Side-chain swaps in a minibinder against a bacterial Fis family transcriptional regulator

The target is a bacterial Fis family transcriptional regulator, or possibly one domain of it.

Target sequence: MLDPISMVVTALVTGAAAALKPTAEQAIKDAYAGLKELIQRKYERVNIKALEEKPKSKPRQDSVREDLEETDVGQDEEVLRQAQVLLQAIEKQAPEVAGEVGVKLEDIKGGAALRIQDIIASGTGVDVKNAEIQGDIDIKQVRSGQTNNPPK

Starting binder sequence: SGARRRQIRQLQEILPEVQDSKQHYFEHAQQVAGKVREAARAGDRPTFRMLTAKRGRAKQGHRDYAALEQIVLARLAELQ

Computed backbone of the complex, before any changes:
């Protein structure tokens, strides 16, 4: 199961490895640049530079994960959608990058295919269905971690 | 001696990665220590506690890779 922080880490790790190659496809370069720009602008404390120097370094991946965990990026649909765009490009054009940086190909595929709302829900485990189950059509969809209306 | 030479090459190949990981955690701990001081100055106790724990994890990572470095260096010395 791919949580939203892990999705962004996967996108940054595989994106840094794929997009910074001289031969990288333009779609991968553009998607990585877009993701990096969004994160640096919105979450300036996230140190992407250290990861870019050695994307396959587990310690550097873990440190970027810690930085991301200090932010609200796991609930930031704009960043998550851009991470998904990047993972879709990598899956189609450079899937071999997964092995180069120690990322499971299944995590790239999950980030590329899963609905962003389902990824956000997987990051919390909180189920908000209790307020909306009174026979509504929405009762078919279980949401956890998604702040639709209640204050936490 | 072929097996011995292969093992030496393998250790020589991983040593720089161990050293990079050690150095990364050393630098990460220093960066976090600066942020701990900022949170202390601001009186932001929840941030101070979180960053103190983060600094502790970085220091542990540094210690772990320093120990691994010593193991690799000692093994290289035995084989050479």
């Amino acid at each position: 199961m791919l949580d939203p922080i892990s999705m962004v880490v996967t996108a940054l790790v595989t994106g840094a490895a794929a997009a910074l190659k001289p031969t990288a496809e333009q779609a991968i370069k553009d998607a990585y640049a877009g993701l990096k720009e969004l994160i640096q602008r919105k979450y300036e404390r996230v140190n992407i530079k250290a990861l870019e120097e050695k994307p396959k370094s587990k310690p550097r991946q873990d440190s970027v994960r810690e930085d991301l965990e200090e932010t609200d990026v796991g609930q930031d649909e704009e960043v998550l959608r851009q991470a998904q765009v990047l993972l879709q490009a990598i899956e189609k054009q450079a899937p071999e990058v997964a092995g180069e940086v120690g990322v499971k190909l299944e995590d790239i595929k999950g980030g590329a295919a899963l609905r962003i709302q389902d990824i956000i829900a997987s990051g919390t485990g909180v189920d908000v269905k209790n307020a909306e189950i009174q026979g509504d059509i929405d009762i078919k969809q279980v949401r956890s971690g998604q702040t639709n209306n209640p204050p936490k | 001696s072929g097996a011995r030479r292969r093992q030496i090459r393998q250790l020589q190949e991983i040593l720089p990665e161990v050293q990079d990981s050690k150095q990364h955690y050393f630098e990460h701990a220093q960066q976090v220590a600066g942020k701990v001081r900022e949170a202390a100055r601001a009186g932001d106790r929840p941030t101070f506690r979180m960053l103190t724990a983060k600094r502790g994890r970085a220091k542990q990572g540094h210690r772990d890779y320093a120990a691994l470095e010593q193991i690799v260096l000692a093994r290289l010395a035995e084989l050479q």

Every structure and binding effect described here is computed, and none has been measured.

The first mutant is Asp20Glu. In the starting binder, our initial parent, Asp20 sits in helix 1, resting against the target's Lys54 and forming salt bridges with that lysine and Arg60. In this variant, predicted recognition of the target is far poorer than in the parent. No reliable bound structure emerges, and the swap is dropped. Glutamate keeps the charge but adds a carbon, so the position of the carboxylate probably matters.

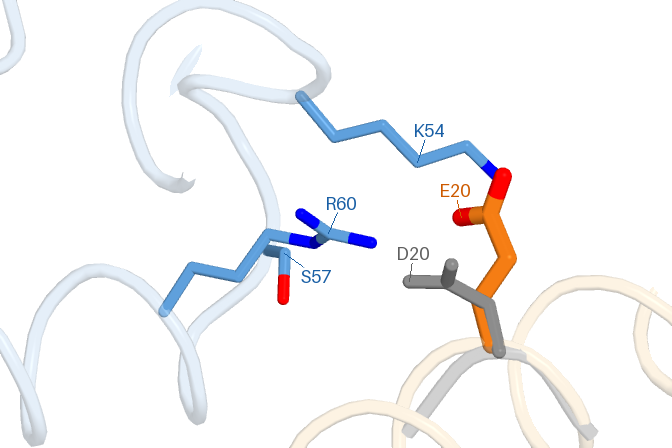
Asp20Glu near target Lys54, Ser57 and Arg60, with the old side chain in gray, the new one in orange and target residues in blue. Here and below, any dashes link polar atoms that lie close in one sampled model; the text counts only contacts that most of the models share.

Next is Tyr25Glu, in helix 1, where the tyrosine lies against the target's Pro59. This mutant is predicted to associate far less readily than the parent and is set aside. Its placement on the target is uncertain. Aromatic rings stack well on proline, and a charged glutamate is probably a poor substitute for that flat surface.

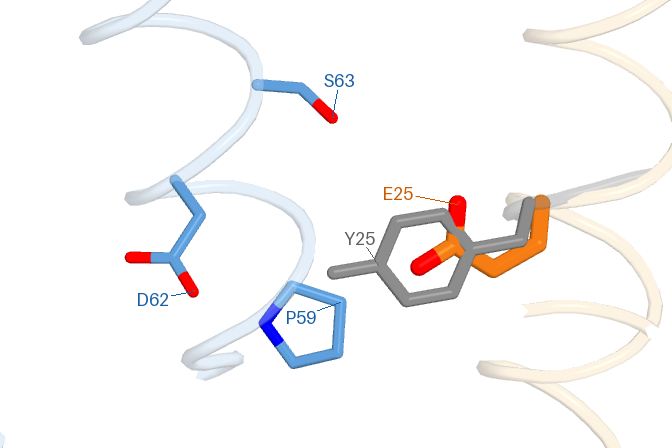
Tyr25Glu beside target Pro59, Asp62 and Ser63.

Leu51His alters a helix 2 residue that only grazes the target's Glu70. With histidine in place, the binder is expected to bind worse, so leucine stays. The mutant has no dependable pose. So faint a contact does not explain the loss, though a polar ring may fit this spot less well than a hydrophobic chain.

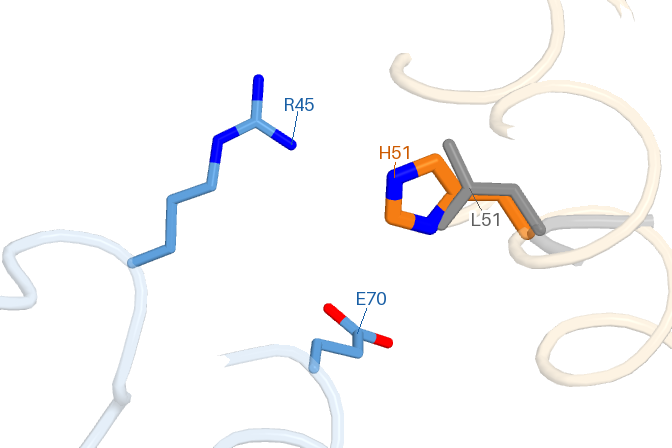
Leu51His with target Arg45 and Glu70.

Glu17Ser changes a helix 1 residue at the fringe of the target's Lys54. If this swap is made, predicted binding is much poorer, and the parent is retained. The complex cannot be modelled with confidence. Glutamate may matter more than its light touch suggests, either by attracting the lysine from a distance or by supporting the helix better than serine does.

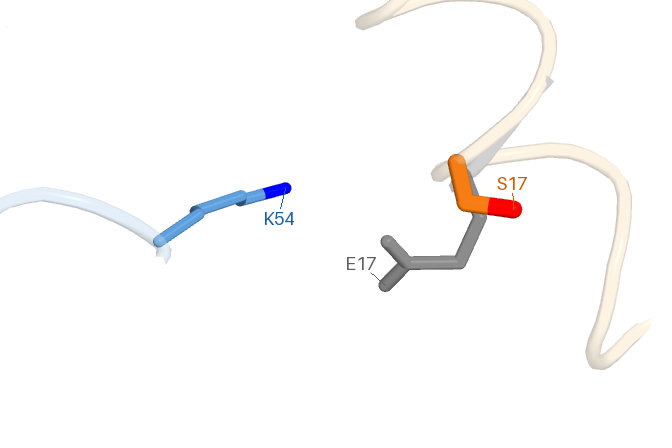
Glu17Ser near target Lys54.

Tyr25Asn returns to the binder ring that covers the target's Pro59. Computed recognition is poorer than in the parent, and tyrosine is kept. The binding arrangement is again unclear. Neither asparagine nor glutamate offers a broad ring, which may explain both losses. The larger penalty for glutamate could reflect its negative charge on a target face that already carries several acids.

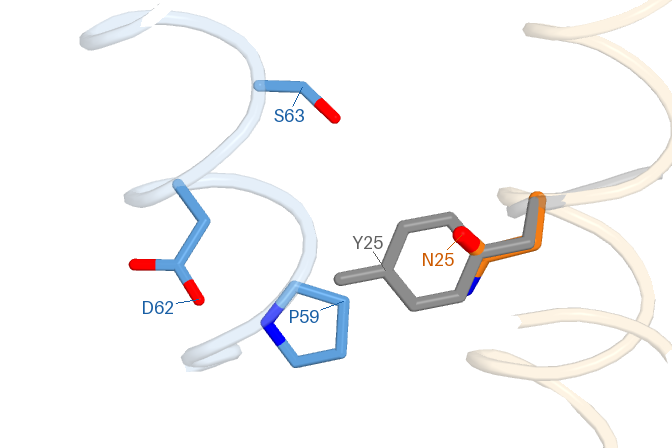
Tyr25Asn beside target Pro59, Asp62 and Ser63.

Arg57Lys swaps a helix 2 residue that forms a salt bridge with the target's Glu66. The mutant is modelled as associating much less readily than the parent and is discarded. It settles into no convincing pose. Lysine preserves the charge, so the bridge probably depends on arginine's longer reach or its broad, hydrogen-bonding guanidinium group.

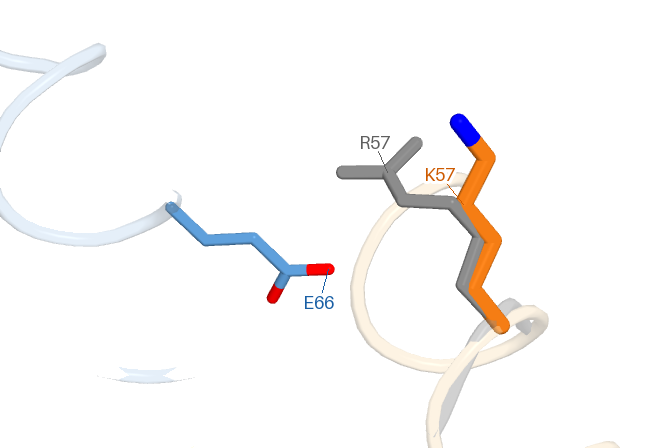
Arg57Lys with target Glu66.

His28Arg falls in helix 1, where the histidine brushes the target's Ser63, Glu66 and Asp67. With arginine in place, the binder is predicted to bind far better, and this mutant becomes the parent. Arg28 lies against Ser63, hydrogen bonds to its side chain and backbone, and forms salt bridges with Glu66 and Asp67. The binder also shifts, bringing its Ser21 onto the target's Pro59. A long, positive side chain seems to engage an acidic patch that the shorter, mostly neutral histidine could only approach.

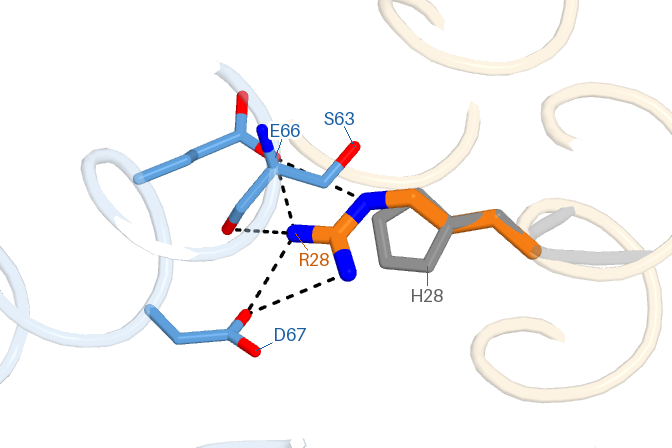
His28Arg with target Ser63, Glu66 and Asp67.

His24Ile is made on this new parent. His24, in helix 1, nestles against the target's Pro59 and Arg60 and hydrogen bonds to Ser63. If it becomes isoleucine, binding is expected to be far poorer, so the swap is rejected. No trustworthy complex results. Isoleucine's side chain cannot hydrogen bond, and its branched shape probably fits badly where a flat ring lay.

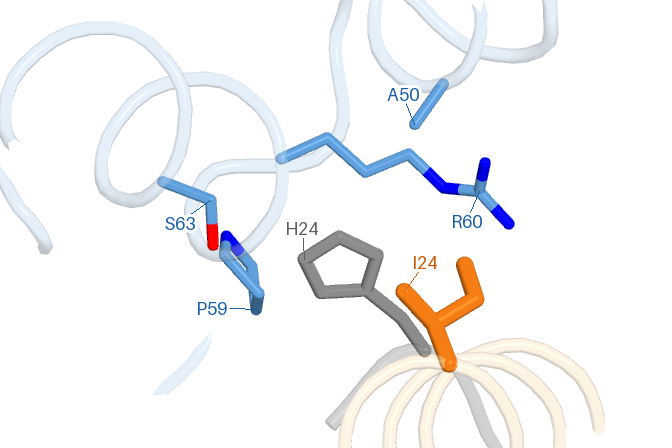
His24Ile among target Ala50, Pro59, Arg60 and Ser63.

Arg28Pro replaces the binder arginine that engages the target's Ser63, Glu66 and Asp67. Predicted recognition falls far below the parent's, and arginine remains. The mutant's position on the target is unresolved. Proline can make none of arginine's side-chain hydrogen bonds or salt bridges, and it may also kink helix 1, since its backbone nitrogen has no hydrogen to donate.

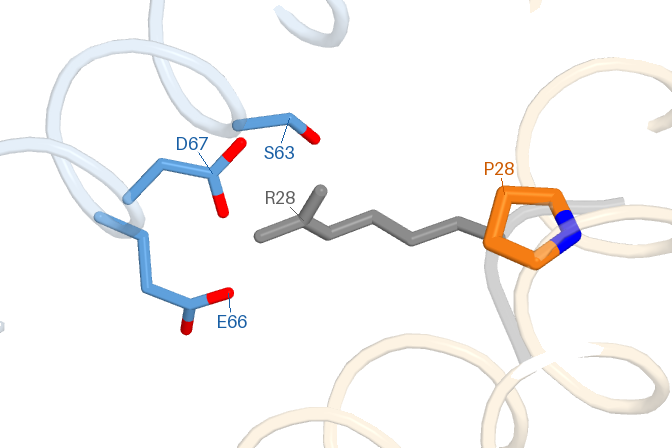
Arg28Pro with target Ser63, Glu66 and Asp67.

Arg75Asn lies toward the end of helix 2, where the arginine makes no lasting contact with the target. This mutant is computed to associate far less readily than the parent and is not kept. Asparagine makes no lasting contact either, although the binder shifts. The contacts do not explain the loss. Asparagine's weaker helix preference or the removal of a positive charge might contribute.

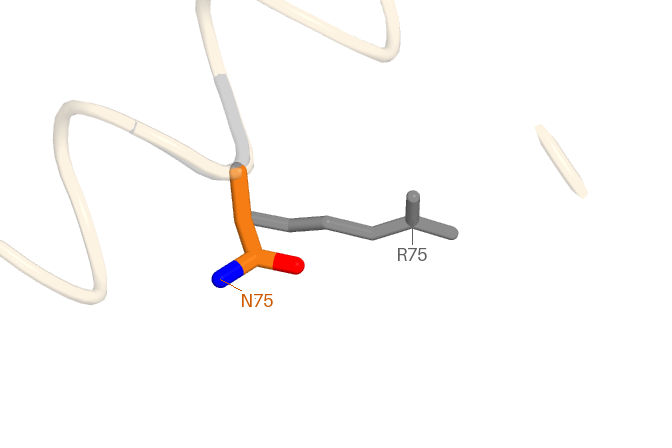
Arg75Asn, with no target residue close enough to be drawn.

Tyr65Leu changes a helix 2 tyrosine that also leans on the target's Pro59. With leucine there, the binder is expected to bind much worse, and the parent stands. The pose moves, and Leu65 has no steady hold on the target. Being hydrophobic is apparently not enough here, as the contact seems to need tyrosine's reach and flat face.

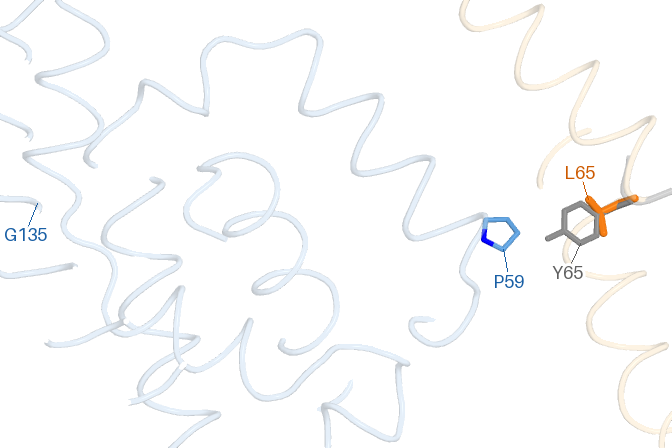
Tyr65Leu with target Pro59 and Gly135.

Arg28Lys revisits the binder's link to the target's Ser63, Glu66 and Asp67. If lysine is introduced, predicted binding is far poorer, so Arg28 is retained. The model gives no firm pose. Lysine is positive and suits a helix, yet its compact amino group probably cannot span the serine and the acids as a guanidinium does. Together with histidine and proline, it points to a specific need for arginine.

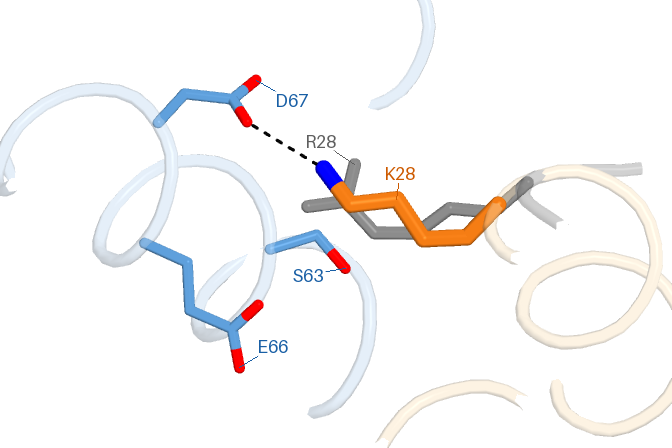
Arg28Lys with target Ser63, Glu66 and Asp67.

Val72Ile alters a helix 2 residue with no persistent target contact. Modelled recognition is about equal to the parent's, and the swap is not carried forward. The pose shifts, but isoleucine gains no persistent contact. A slightly larger side chain of the same branched, hydrophobic kind seems to be tolerated here.

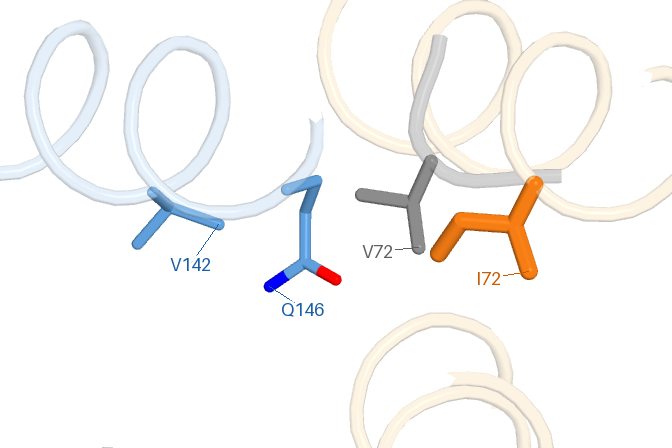
Val72Ile with target Val142 and Gln146.

Asp20Gln replaces the binder aspartate that pairs with the target's Lys54 and Arg60. The mutant is predicted to associate far less readily than the parent and is dropped. Its bound structure is uncertain. Glutamine is both longer and neutral, so it probably loses the salt bridges as well as the close fit that glutamate seemed to disturb.

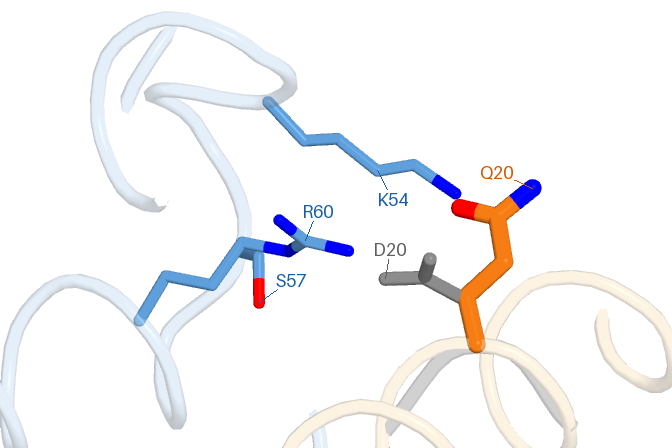
Asp20Gln near target Lys54, Ser57 and Arg60.

Lys54Gln concerns the binder's own Lys54, in helix 2, which forms salt bridges with the target's Asp67 and Glu70 and lies along Glu70. With glutamine in place, the binder is computed to bind far worse, so lysine stays. No clear docking arrangement appears. A neutral amide can hydrogen bond, but it presumably cannot replace a positive charge between these acids.

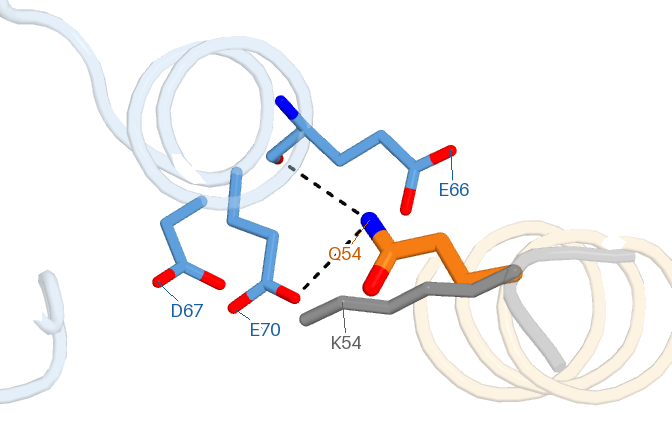
Binder swap Lys54Gln with target Glu66, Asp67 and Glu70.

Lys35Phe sits in helix 1. The lysine has no steady target contact in the parent, though in the starting design it lay near the like charge of the target's Arg45. If this swap is made, binding is predicted to be far better, and the mutant becomes the parent. Phe35 rests against Arg45, and the binder repositions. Its Gln31 now meets the target's Asn47, while its Glu27 comes near the similarly charged Glu53 of the target. An aromatic ring is a good partner for arginine, so the gain probably comes from the new packing, perhaps helped by the removal of a repelling charge.

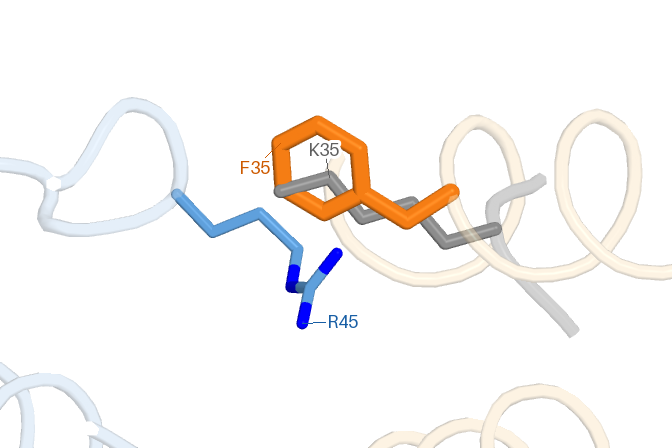
Lys35Phe beside target Arg45.

Met50Leu changes a helix 2 methionine that lies against the target's Glu70. Predicted recognition is roughly that of the parent, and methionine is kept. The shorter leucine only skims Glu70. Since weakening this contact makes little difference, it probably contributes little.

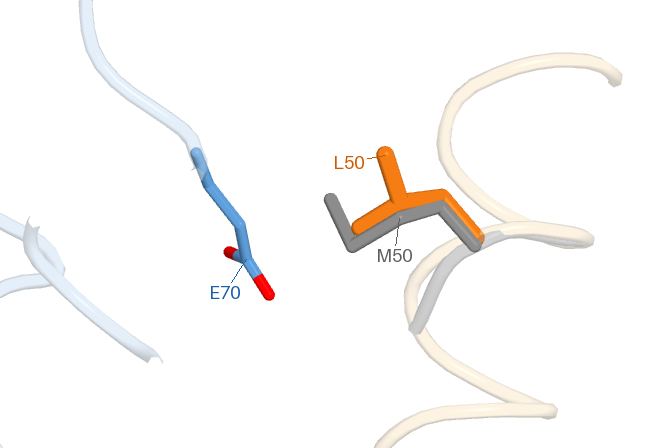
Met50Leu beside target Glu70.

Asp20Arg reverses the charge of a binder residue that, in the current parent, rests on the target's Lys54 and forms a salt bridge with Arg60. The mutant is expected to associate far less readily than the parent and is discarded. It has no reliable pose. Arginine likely brings both repulsion and excess bulk to this basic site. Glutamate, glutamine and arginine are all longer than aspartate, and their losses together suggest a need for a short acid.

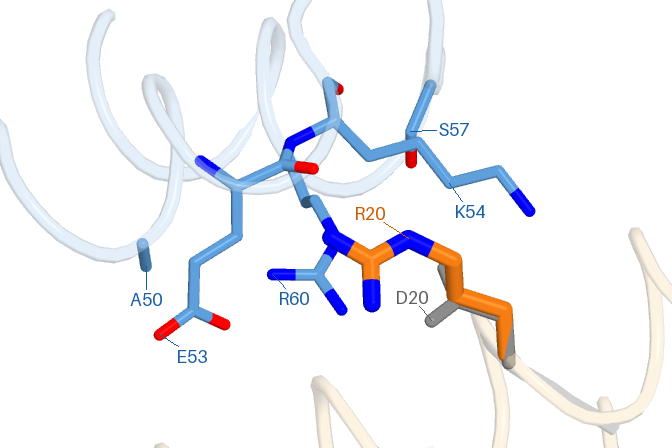
Asp20Arg among target Ala50, Glu53, Lys54, Ser57 and Arg60.

The best design overall is His28Arg + Lys35Phe. It is predicted to bind far better than the starting binder, and its interface is modelled with confidence.

Final binder sequence: SGARRRQIRQLQEILPEVQDSKQHYFERAQQVAGFVREAARAGDRPTFRMLTAKRGRAKQGHRDYAALEQIVLARLAELQ

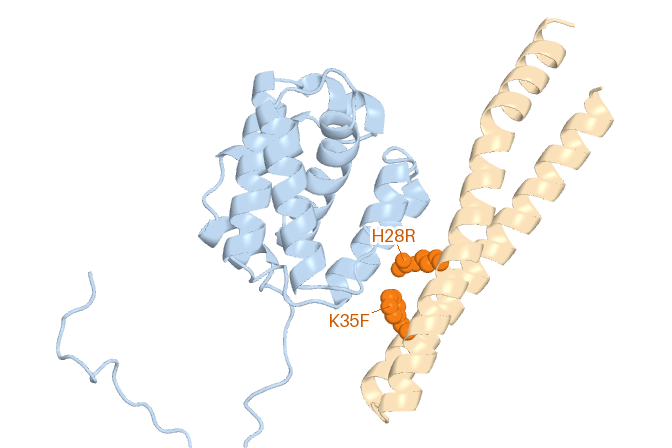
The whole final complex, with the target in pale blue, the binder in pale orange and the side chains changed by His28Arg + Lys35Phe as orange spheres.

Against this target, the predictions favor positive side chains facing its acidic Glu66, Asp67 and Glu70. On the binder, that means arginine at 28, which also hydrogen bonds to the target's Ser63, arginine at 57 and lysine at 54. The target's basic Lys54 and Arg60 call for the opposite charge, with aspartate at binder position 20 and glutamate nearby at 17. Around the target's Pro59, the predictions favor rings: the binder's Tyr25, Tyr65 and hydrogen-bonding His24. The target's Arg45 is better met by phenylalanine than by lysine at binder position 35, and the binder's Leu51 also rests against that arginine in the final model.

The predictions argue against trading either interface arginine at 28 or 57 for lysine, lengthening Asp20, neutralizing the binder's Lys54, replacing the rings around the proline with nonaromatic side chains, or putting proline at 28. Binder positions 50 and 72 accept the similar hydrophobic residues tried, without a predicted gain. A lack of contact does not make a position free to change, however, since the predictions strongly favor arginine over asparagine at 75.